Interviewer: The target is a Gfo/Idh/MocA family oxidoreductase from Actinomycetes, possibly a single domain: MAHEKSAGAVEATRIALPAPRTPSPRDAPALNWGVIAPGWIAASFVEALQTYTEQKVVAVGSRDAERAGAFADRFGIPASYGSYAELLEDPEVDIVYVAS

The starting nanobody, numbered sequentially, is: EVQLLESGGGLVQAGDSLRLSCAASGRTSILKAMGWFRQAPGKEREFVAAIRLASGITYYADSVKGRFTISRDNAKNTVYLQMNSLKPEDTAIYYCAAMRVNLAEFNSDQELFIYWGQGTQVTVSS

This is the structural model for those sequences.
């Protein structure tokens, strides 16, 4: 069956995903993540990243600045933006998760 | 600063081929992906194709799969769009676009592309 198509999301960014070819996800080089479109899918992703990896979420972006700010406060994310463009221009952001 | 310059547009007949080029200049080392969007008269800009510059993984809109091929030459900071079996509905201004960030999962939303060229016209007559 084509079940593996969804499972391939881990392979989308080989240097950033907690699917290591190394002994442990916590041994992978840390990257600075941005998250776009905060919601329950984004929250599940951030919770997993913070729980199981040394990766950092450094920014969250939304068209709604209040939602971005609330999400940032919830997860201890240092930057929040009221536009995607601002997040995408942030030089601290290496890789982006777009929650859809 | 990043600048994108498209070339290779023109007038062709239905069924013909055409190759577009997009040369990136300036601070090109920050770019992670490049691609093509197009805009026909009176229509919204739509995604055509993209390539991750490091890995070479490609993505295509359904309307062009099997006919268009995107490729890269990293030494020249250039991407190409080979357009085969052109149809009148492929008539549009073609824009080169680029991303500064990696995406964990590819997404063709034009808001994710922060660098844009000025566009090159492609006209396909019957």
């Amino acid at each position: 069956m084509a079940h593996e198509k969804s499972a391939g999301a881990v392979e989308a960014t080989r240097i950033a995903l907690p699917a290591p070819r190394t002994p442990s996800p916590r041994d992978a080089p840390a990257l600075n993540w941005g998250v776009i479109a905060p919601g329950w899918i984004a929250a599940s992703f951030v919770e997993a990243l913070q729980t199981y990896t040394e990766q950092k979420v450094v920014a969250v972006g939304s068209r709604d600045a209040e939602r971005a700010g609330a999400f940032a406060d919830r997860f201890g994310i240092p930057a929040s933006y009221g536009s995607y463009a601002e997040l995408l221009e942030d030089p601290e952001v290496d890789i982006v998760y777009v929650a859809s | 600063e990043v600048q994108l310059l498209e070339s290779g547009g023109g007038l062709v007949q239905a069924g013909d081929s055409l190759r577009l080029s997009c040369a990136a200049s300036g601070r090109t080392s920050i770019l992670k992906a490049m691609g093509w969007f197009r805009q026909a008269p009176g229509k919204e800009r739509e995604f055509v194709a993209a390539i991750r510059l490091a890995s070479g993984i490609t993505y295509y809109a359904d309307s062009v799969k099997g006919r268009f091929t995107i490729s890269r030459d990293n030494a020249k900071n250039t991407v190409y769009l080979q357009m085969n079996s052109l149809k009148p509905e492929d008539t549009a201004i073609y824009y080169c676009a680029a991303m500064r960030v990696n995406l964990a999962e590819f997404n063709s939303d034009q808001e994710l592309f922060i660098y844009w060229g000025q566009g090159t016209q492609v006209t396909v007559s019957s």

Designer: All structures and effects here come from computational prediction, not measurement.

Interviewer: What happens with histidine in place of Arg100 and arginine in place of Asn107, both in the binder's CDR3?

Designer: Arg100 hydrogen-bonds to the target backbone at Leu88, Asp90 and Val93, while Asn107 grazes target Val98. Predicted affinity decreases sharply. Arg107 rests on Val98 and bonds to target Ser100. His100 touches target Glu89 but keeps only the Leu88 bond, probably lacking arginine's reach.

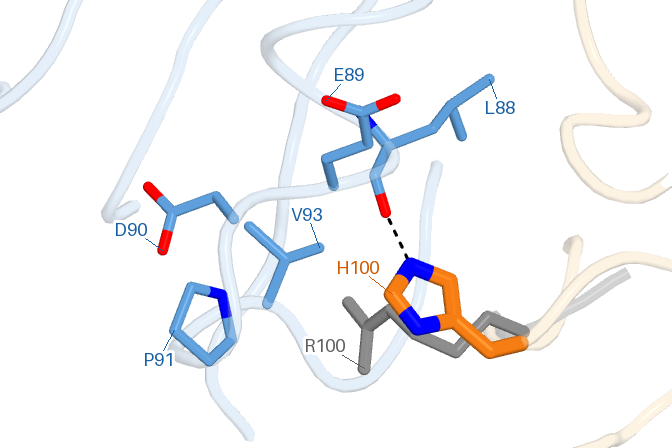
Histidine in place of Arg100 near target Leu88, Asp90 and Val93, with the old side chain gray, the new orange and the target blue. These views use one predicted model apiece and draw its polar contacts as dashes; the text counts only contacts that most of the models share.

Interviewer: And leucine in place of Asp109, with phenylalanine in place of Ile114?

Designer: Asp109 brushes target Arg63, and Ile114 lies against Leu88 and Glu89 in a target helix. This is expected to hurt. Leu109 meets target Tyr84, but Phe114 leaves Leu88. Binder Arg100 and Asn102 also lose hydrogen bonds, suggesting that the loop shifts.

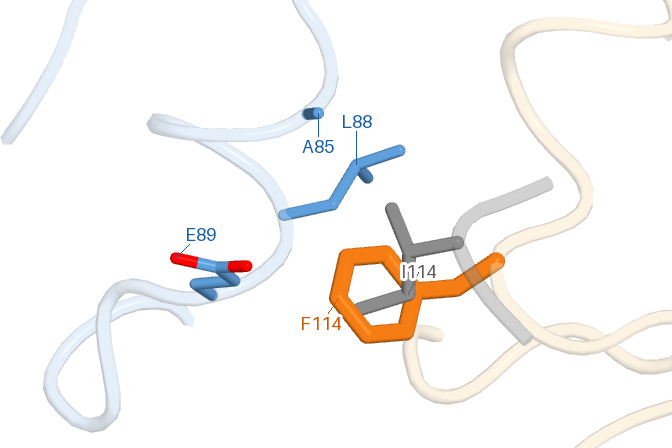
Phenylalanine in place of Ile114, near target Leu88 and Glu89.

Interviewer: What about isoleucine in place of Leu31 in CDR1, glycine in place of Asn102 and Ser108, and threonine in place of Ile114?

Designer: Leu31 and Ser108 have no lasting contacts. Asn102 pairs its backbone with target Asp94 and Val96 and touches Ile95, while Ile114 meets the helix. The variant is predicted to be damaging. Gly102 keeps the pairing but loses Ile95, and Thr114 only skims Leu88, so reduced packing may be responsible.

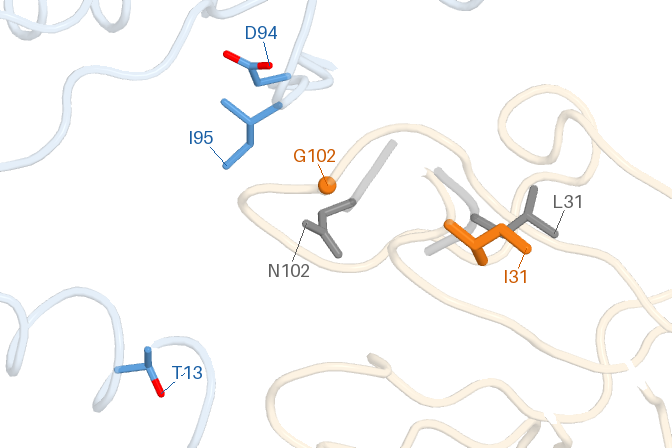
Glycine in place of Asn102 and isoleucine in place of Leu31, with target Asp94 and Ile95.

Interviewer: Suppose we take leucine in place of Ile57, aspartate in place of Leu103 and Glu105, and threonine in place of Leu112?

Designer: Ile57, in CDR2, and Glu105 lack steady contacts. Leu103 touches target Val96, and Leu112 covers target Leu88 and Val98. Predicted affinity decreases greatly, and no reliable pose emerges. Polar groups probably suit this hydrophobic surface poorly.

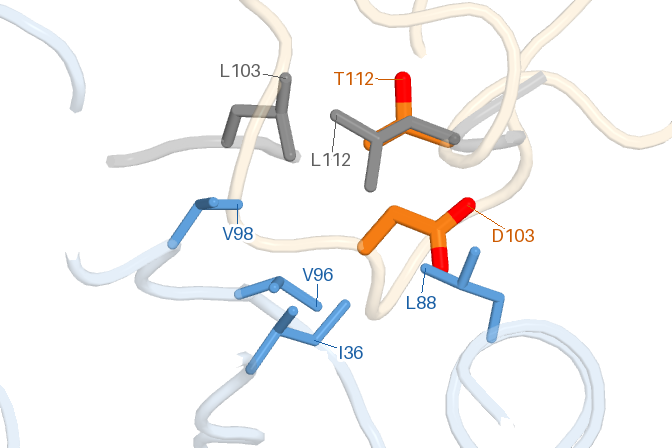
Threonine in place of Leu112 and aspartate in place of Leu103, overlaid on the earlier pose near target Leu88, Val96 and Val98.

Interviewer: How about methionine in place of Ala104 and tryptophan in place of Leu112?

Designer: Ala104 sits against target Trp33 and pairs backbones with Val96, while Leu112 covers Leu88 and Val98. The pair is expected to hurt badly, leaving the placement uncertain. Either larger side chain might crowd the interface.

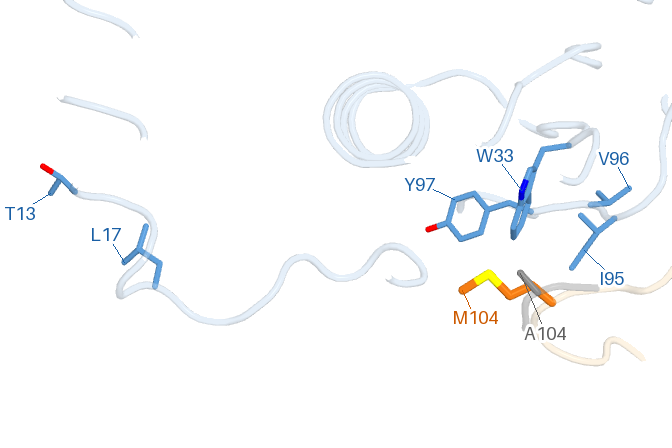
Methionine in place of Ala104, near target Trp33, Val96 and Tyr97.

Interviewer: And phenylalanine in place of Val101, tryptophan in place of Glu105 and Glu111, and alanine in place of Leu112?

Designer: Val101 and Leu112 share target Leu88. Glu111 forms a salt bridge with target Arg63 and leans on Tyr84, while Glu105 has no regular partner. This is predicted to be very damaging, with no dependable pose. Losing the charge pair and reshaping the packing could both contribute.

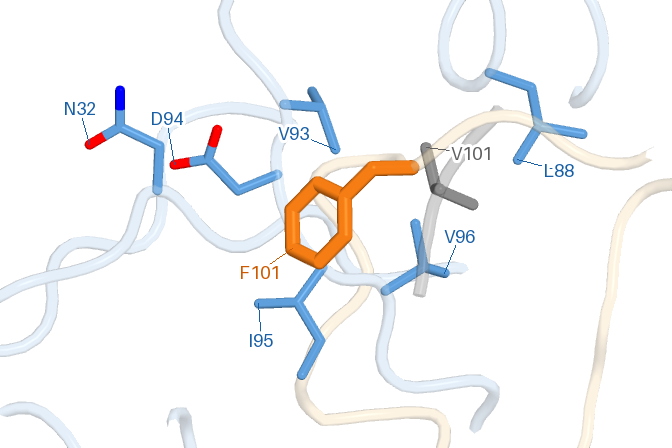
Phenylalanine in place of Val101, overlaid on the earlier pose near target Leu88 and Val96.

Interviewer: What does leucine in place of both Val101 and Asn102 do?

Designer: Val101 touches target Leu88 and Val96, and Asn102 pairs with Asp94 and Val96. Predicted affinity decreases steeply. Leu101 adds contacts with target Val93 and Asp94, but Leu102 loses the backbone bond to Asp94. Extra packing may come at the expense of strand pairing.

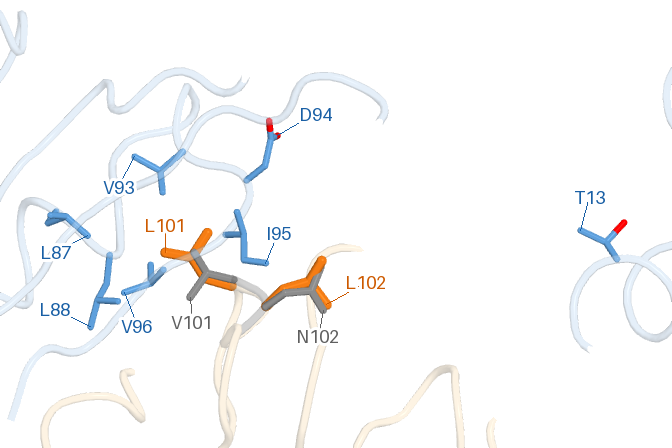
Leucine in place of Val101 and Asn102, near target Leu88, Asp94 and Val96.

Interviewer: What about isoleucine in place of Leu31 and lysine in place of Asn102?

Designer: Leu31 has no steady contact, while Asn102 pairs with the target and touches its Ile95. Predicted affinity increases, making this the best design so far, and both edits carry forward. The contacts stay the same and don't explain the gain. Lysine might complement target Asp94's charge, but no salt bridge appears, and neither edit is isolated.

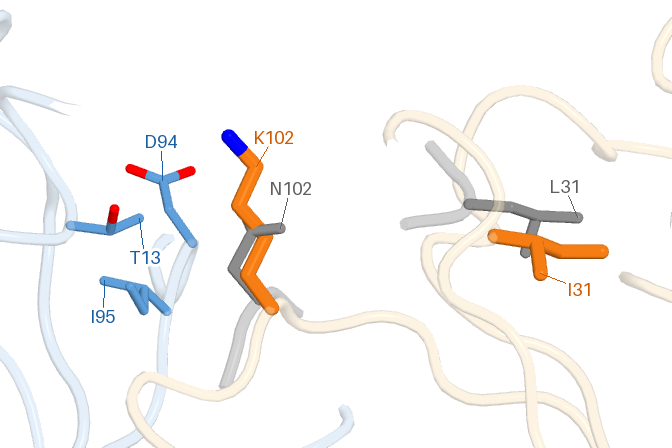
Lysine in place of Asn102 and isoleucine in place of Leu31, with target Asp94 and Ile95.

Interviewer: From there, what of phenylalanine in place of Lys102 and Glu105, methionine in place of Ala104, and isoleucine in place of Leu112?

Designer: Lys102 and Ala104 pair with the target strand, Leu112 covers Leu88 and Val98, and Glu105 lacks a partner. These edits are expected to hurt severely, and the pose becomes unclear. Added bulk may obstruct the pairing.

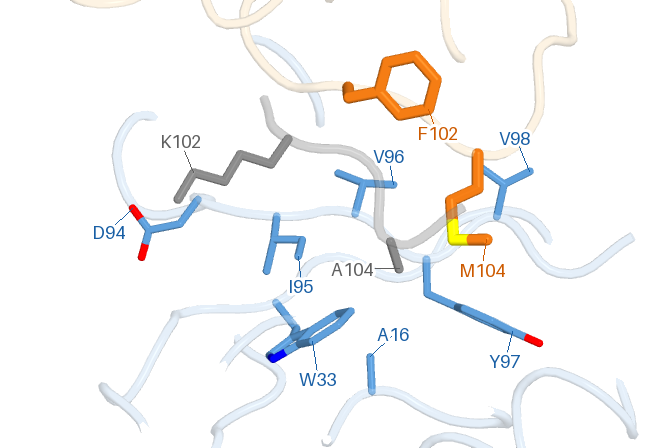
Phenylalanine in place of Lys102 and methionine in place of Ala104, overlaid on the earlier pose near target Trp33, Ile95 and Val96.

Interviewer: And serine in place of Ala54, glycine in place of Ser55, leucine in place of Met99, and glutamate in place of Gln110?

Designer: The first two lie in CDR2, the others in CDR3, and none steadily touches the target. The set is predicted to be advantageous and joins the best design so far. The new residues make no steady contacts either, but binder Ala104 gains target Tyr97 while Leu103 loosens from Val96. An indirect adjustment of the loop is plausible.

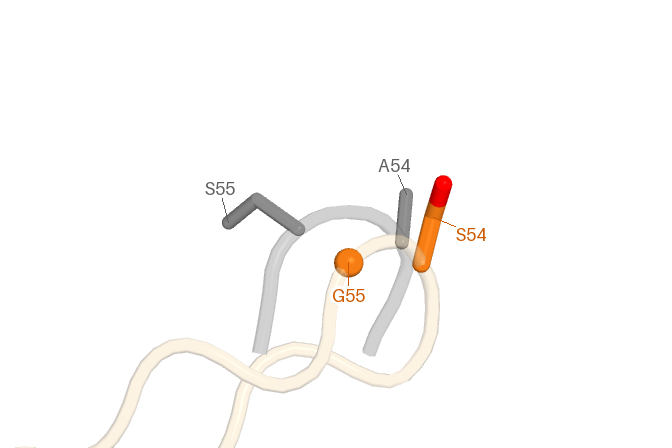
Serine in place of Ala54 and glycine in place of Ser55, with no target residue close enough to draw.

Interviewer: How about valine in place of Leu103 and Ala104, tyrosine in place of Glu111, and phenylalanine in place of Leu112?

Designer: Leu103 now grazes the target strand, Ala104 meets Trp33 and Tyr97, Glu111 bridges to Arg63, and Leu112 rests on Val98. Predicted affinity decreases sharply, with no trustworthy pose. Crowding or the missing charge could explain it.

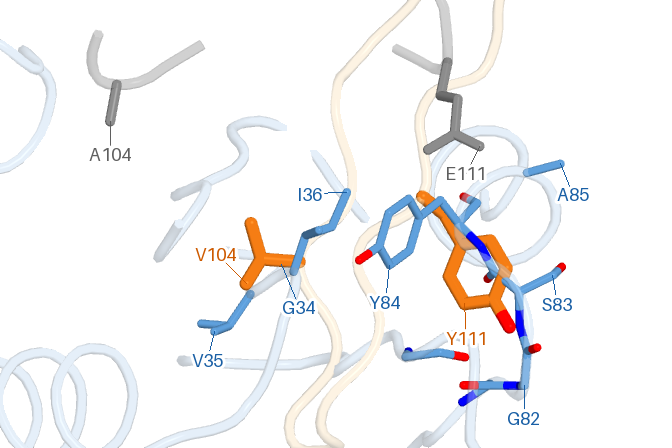
Valine in place of Ala104 and tyrosine in place of Glu111, overlaid on the earlier pose near target Ile36 and Tyr84.

Interviewer: Then lysine in place of Arg100, tyrosine in place of Leu103 and Leu112, and proline in place of Glu105?

Designer: Arg100 bonds to the target backbone, Leu103 grazes its strand, Leu112 meets Val98, and Glu105 has no partner. The prediction is for heavy damage and an unresolved pose. Lysine keeps the charge but lacks arginine's forked array of hydrogen-bond donors, one possible cause.

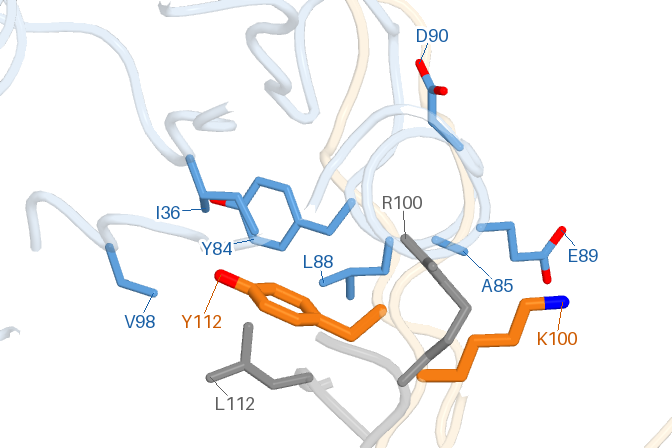
Tyrosine in place of Leu112 and lysine in place of Arg100, overlaid on the earlier pose near target Leu88, Asp90 and Val98.

Interviewer: What about phenylalanine in place of Arg100 and tryptophan in place of Glu111?

Designer: Arg100 holds the target backbone, and Glu111 pairs with target Arg63. This is expected to hurt greatly, and no convincing pose remains. Aromatic rings presumably cannot replace these charged anchors.

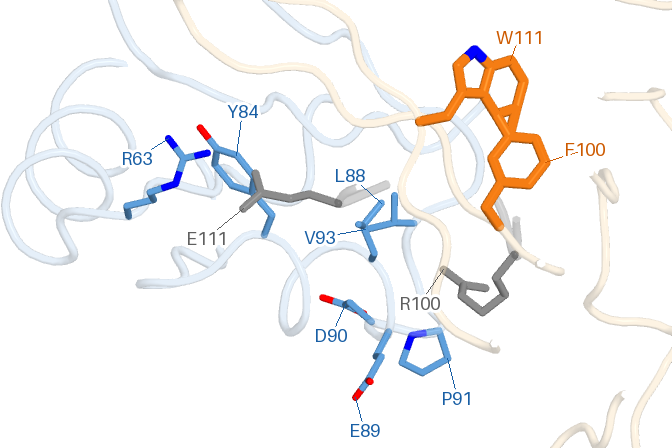
Tryptophan in place of Glu111 and phenylalanine in place of Arg100, overlaid on the earlier pose near target Arg63, Tyr84 and Leu88.

Interviewer: And phenylalanine in place of Glu105 with tyrosine in place of Glu111?

Designer: Only Glu111 has steady partners, target Arg63 and Tyr84. Predicted affinity decreases steeply, leaving the pose uncertain. Losing the salt bridge is a likely reason, though Phe105 may also interfere.

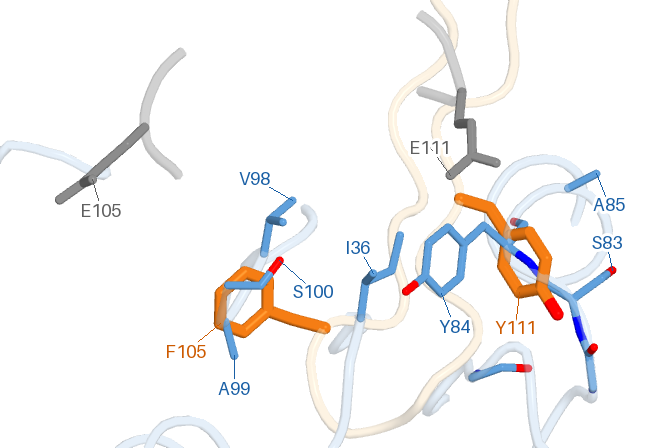
Phenylalanine in place of Glu105 and tyrosine in place of Glu111, overlaid on the earlier pose near target Ile36, Tyr84 and Val98.

Interviewer: Consider leucine in place of Arg100, glutamate in place of Leu103, lysine in place of Leu112, and proline in place of Ile114.

Designer: Arg100 supplies hydrogen bonds, and the others touch the target's hydrophobic strand and Leu88. The combination is predicted to be highly damaging, with no settled placement. It probably mismatches both regions, removing donors from one and bringing charges to the other.

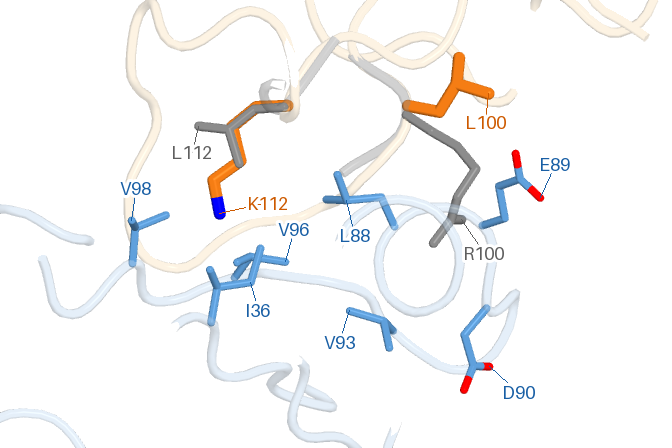
Lysine in place of Leu112 and leucine in place of Arg100, overlaid on the earlier pose near target Leu88, Asp90 and Val98.

Interviewer: What of tyrosine in place of Leu103, glycine in place of Ala104, valine in place of Asn107, and phenylalanine in place of Leu112?

Designer: Leu103 and Asn107 skim the target strand, Ala104 meets Trp33 and Tyr97, and Leu112 meets Val98. These are expected to hurt badly, and the pose is unreliable. Glycine removes a packing methyl group, and the rings may fit poorly.

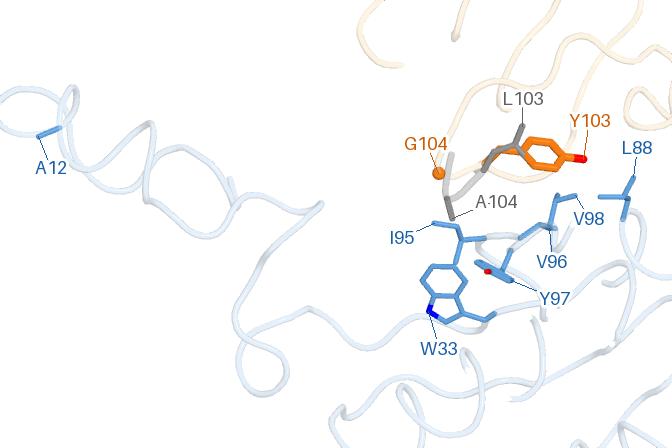
Glycine in place of Ala104 and tyrosine in place of Leu103, near target Trp33, Val96 and Tyr97.

Interviewer: And proline in place of Val101, arginine in place of Ala104, and leucine in place of Glu111 and Ile114?

Designer: Their respective target partners include Val96, Trp33, Arg63 and Leu88. Predicted affinity decreases greatly, with no clear pose. Proline could distort the paired segment, arginine could crowd it, and leucine cannot form a salt bridge.

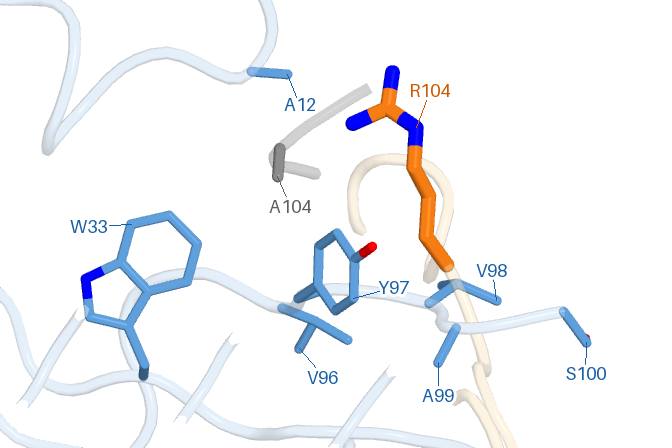
Arginine in place of Ala104, overlaid on the earlier pose near target Trp33 and Tyr97.

Interviewer: How about lysine in place of Arg100, glutamine in place of Glu105, histidine in place of Asn107, and aspartate in place of Leu112?

Designer: Arg100 bonds to the target backbone, Glu105 lacks a partner, Asn107 brushes target Val98, and Leu112 rests on it. Severe damage is predicted, without a credible pose. Fewer donors and a charge against valine are plausible causes.

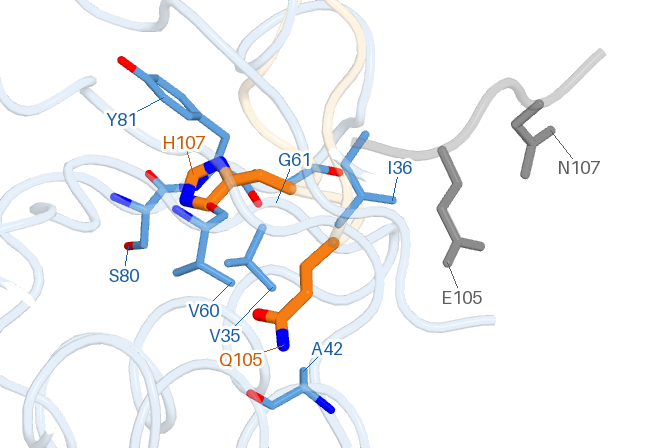
Glutamine in place of Glu105 and histidine in place of Asn107, overlaid on the earlier pose near target Val35, Ile36 and Val60.

Interviewer: And tryptophan in place of Arg100, isoleucine in place of Val101, serine in place of Ala104, and threonine in place of Glu111?

Designer: Arg100 and Glu111 are the charged anchors, while Val101 and Ala104 lie along the target strand. The variant is expected to hurt greatly, and its placement is uncertain. Losing both anchors may outweigh the subtler edits.

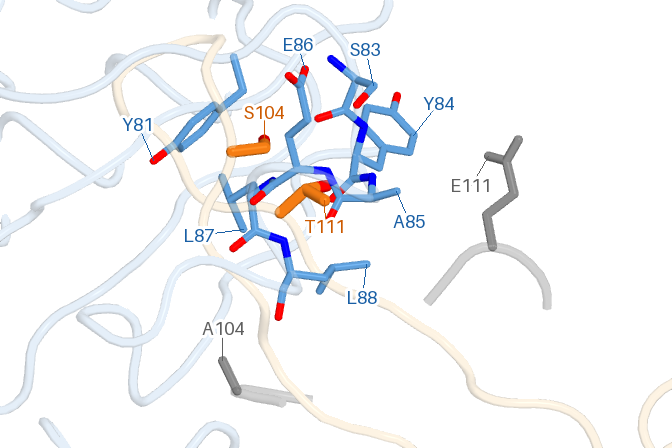
Serine in place of Ala104 and threonine in place of Glu111, overlaid on the earlier pose near target Tyr84 and Leu88.

Interviewer: Which design comes out best overall?

Designer: The one carrying Ile31, Ser54, Gly55, Leu99, Lys102 and Glu110. Its predicted affinity exceeds the starting design's, with moderate confidence in the interface: EVQLLESGGGLVQAGDSLRLSCAASGRTSIIKAMGWFRQAPGKEREFVAAIRLSGGITYYADSVKGRFTISRDNAKNTVYLQMNSLKPEDTAIYYCAALRVKLAEFNSDEELFIYWGQGTQVTVSS

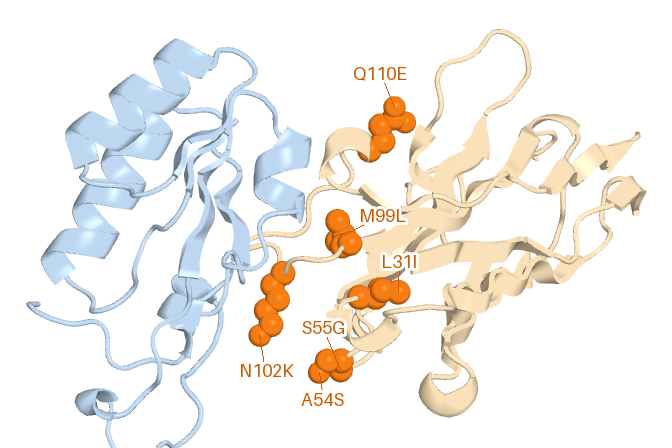
The final complex, with the target pale blue, the binder pale orange and side chains that differ from the start as orange spheres.

Interviewer: What does this target want from a binder?

Designer: The predictions favor a CDR3 that pairs its backbone with target Asp94 and Val96 through binder positions 102 and 104. Lysine suits 102, beside target Ile95, and small alanine suits 104, against Trp33 and Tyr97. Binder Arg100 supplies hydrogen bonds to the backbone of target Leu88, Asp90 and Val93, while Glu111 complements target Arg63. Aliphatic Val101, Leu112 and Ile114 cover target Val96, Val98 and Leu88, respectively.

They disfavor replacing either charged anchor, resizing Ala104, or putting rings or polar groups at those aliphatic positions. Because the edits come in groups, these preferences remain inferences. Both predicted gains preserve the anchors and the backbone pairing, mostly changing residues outside the contact surface.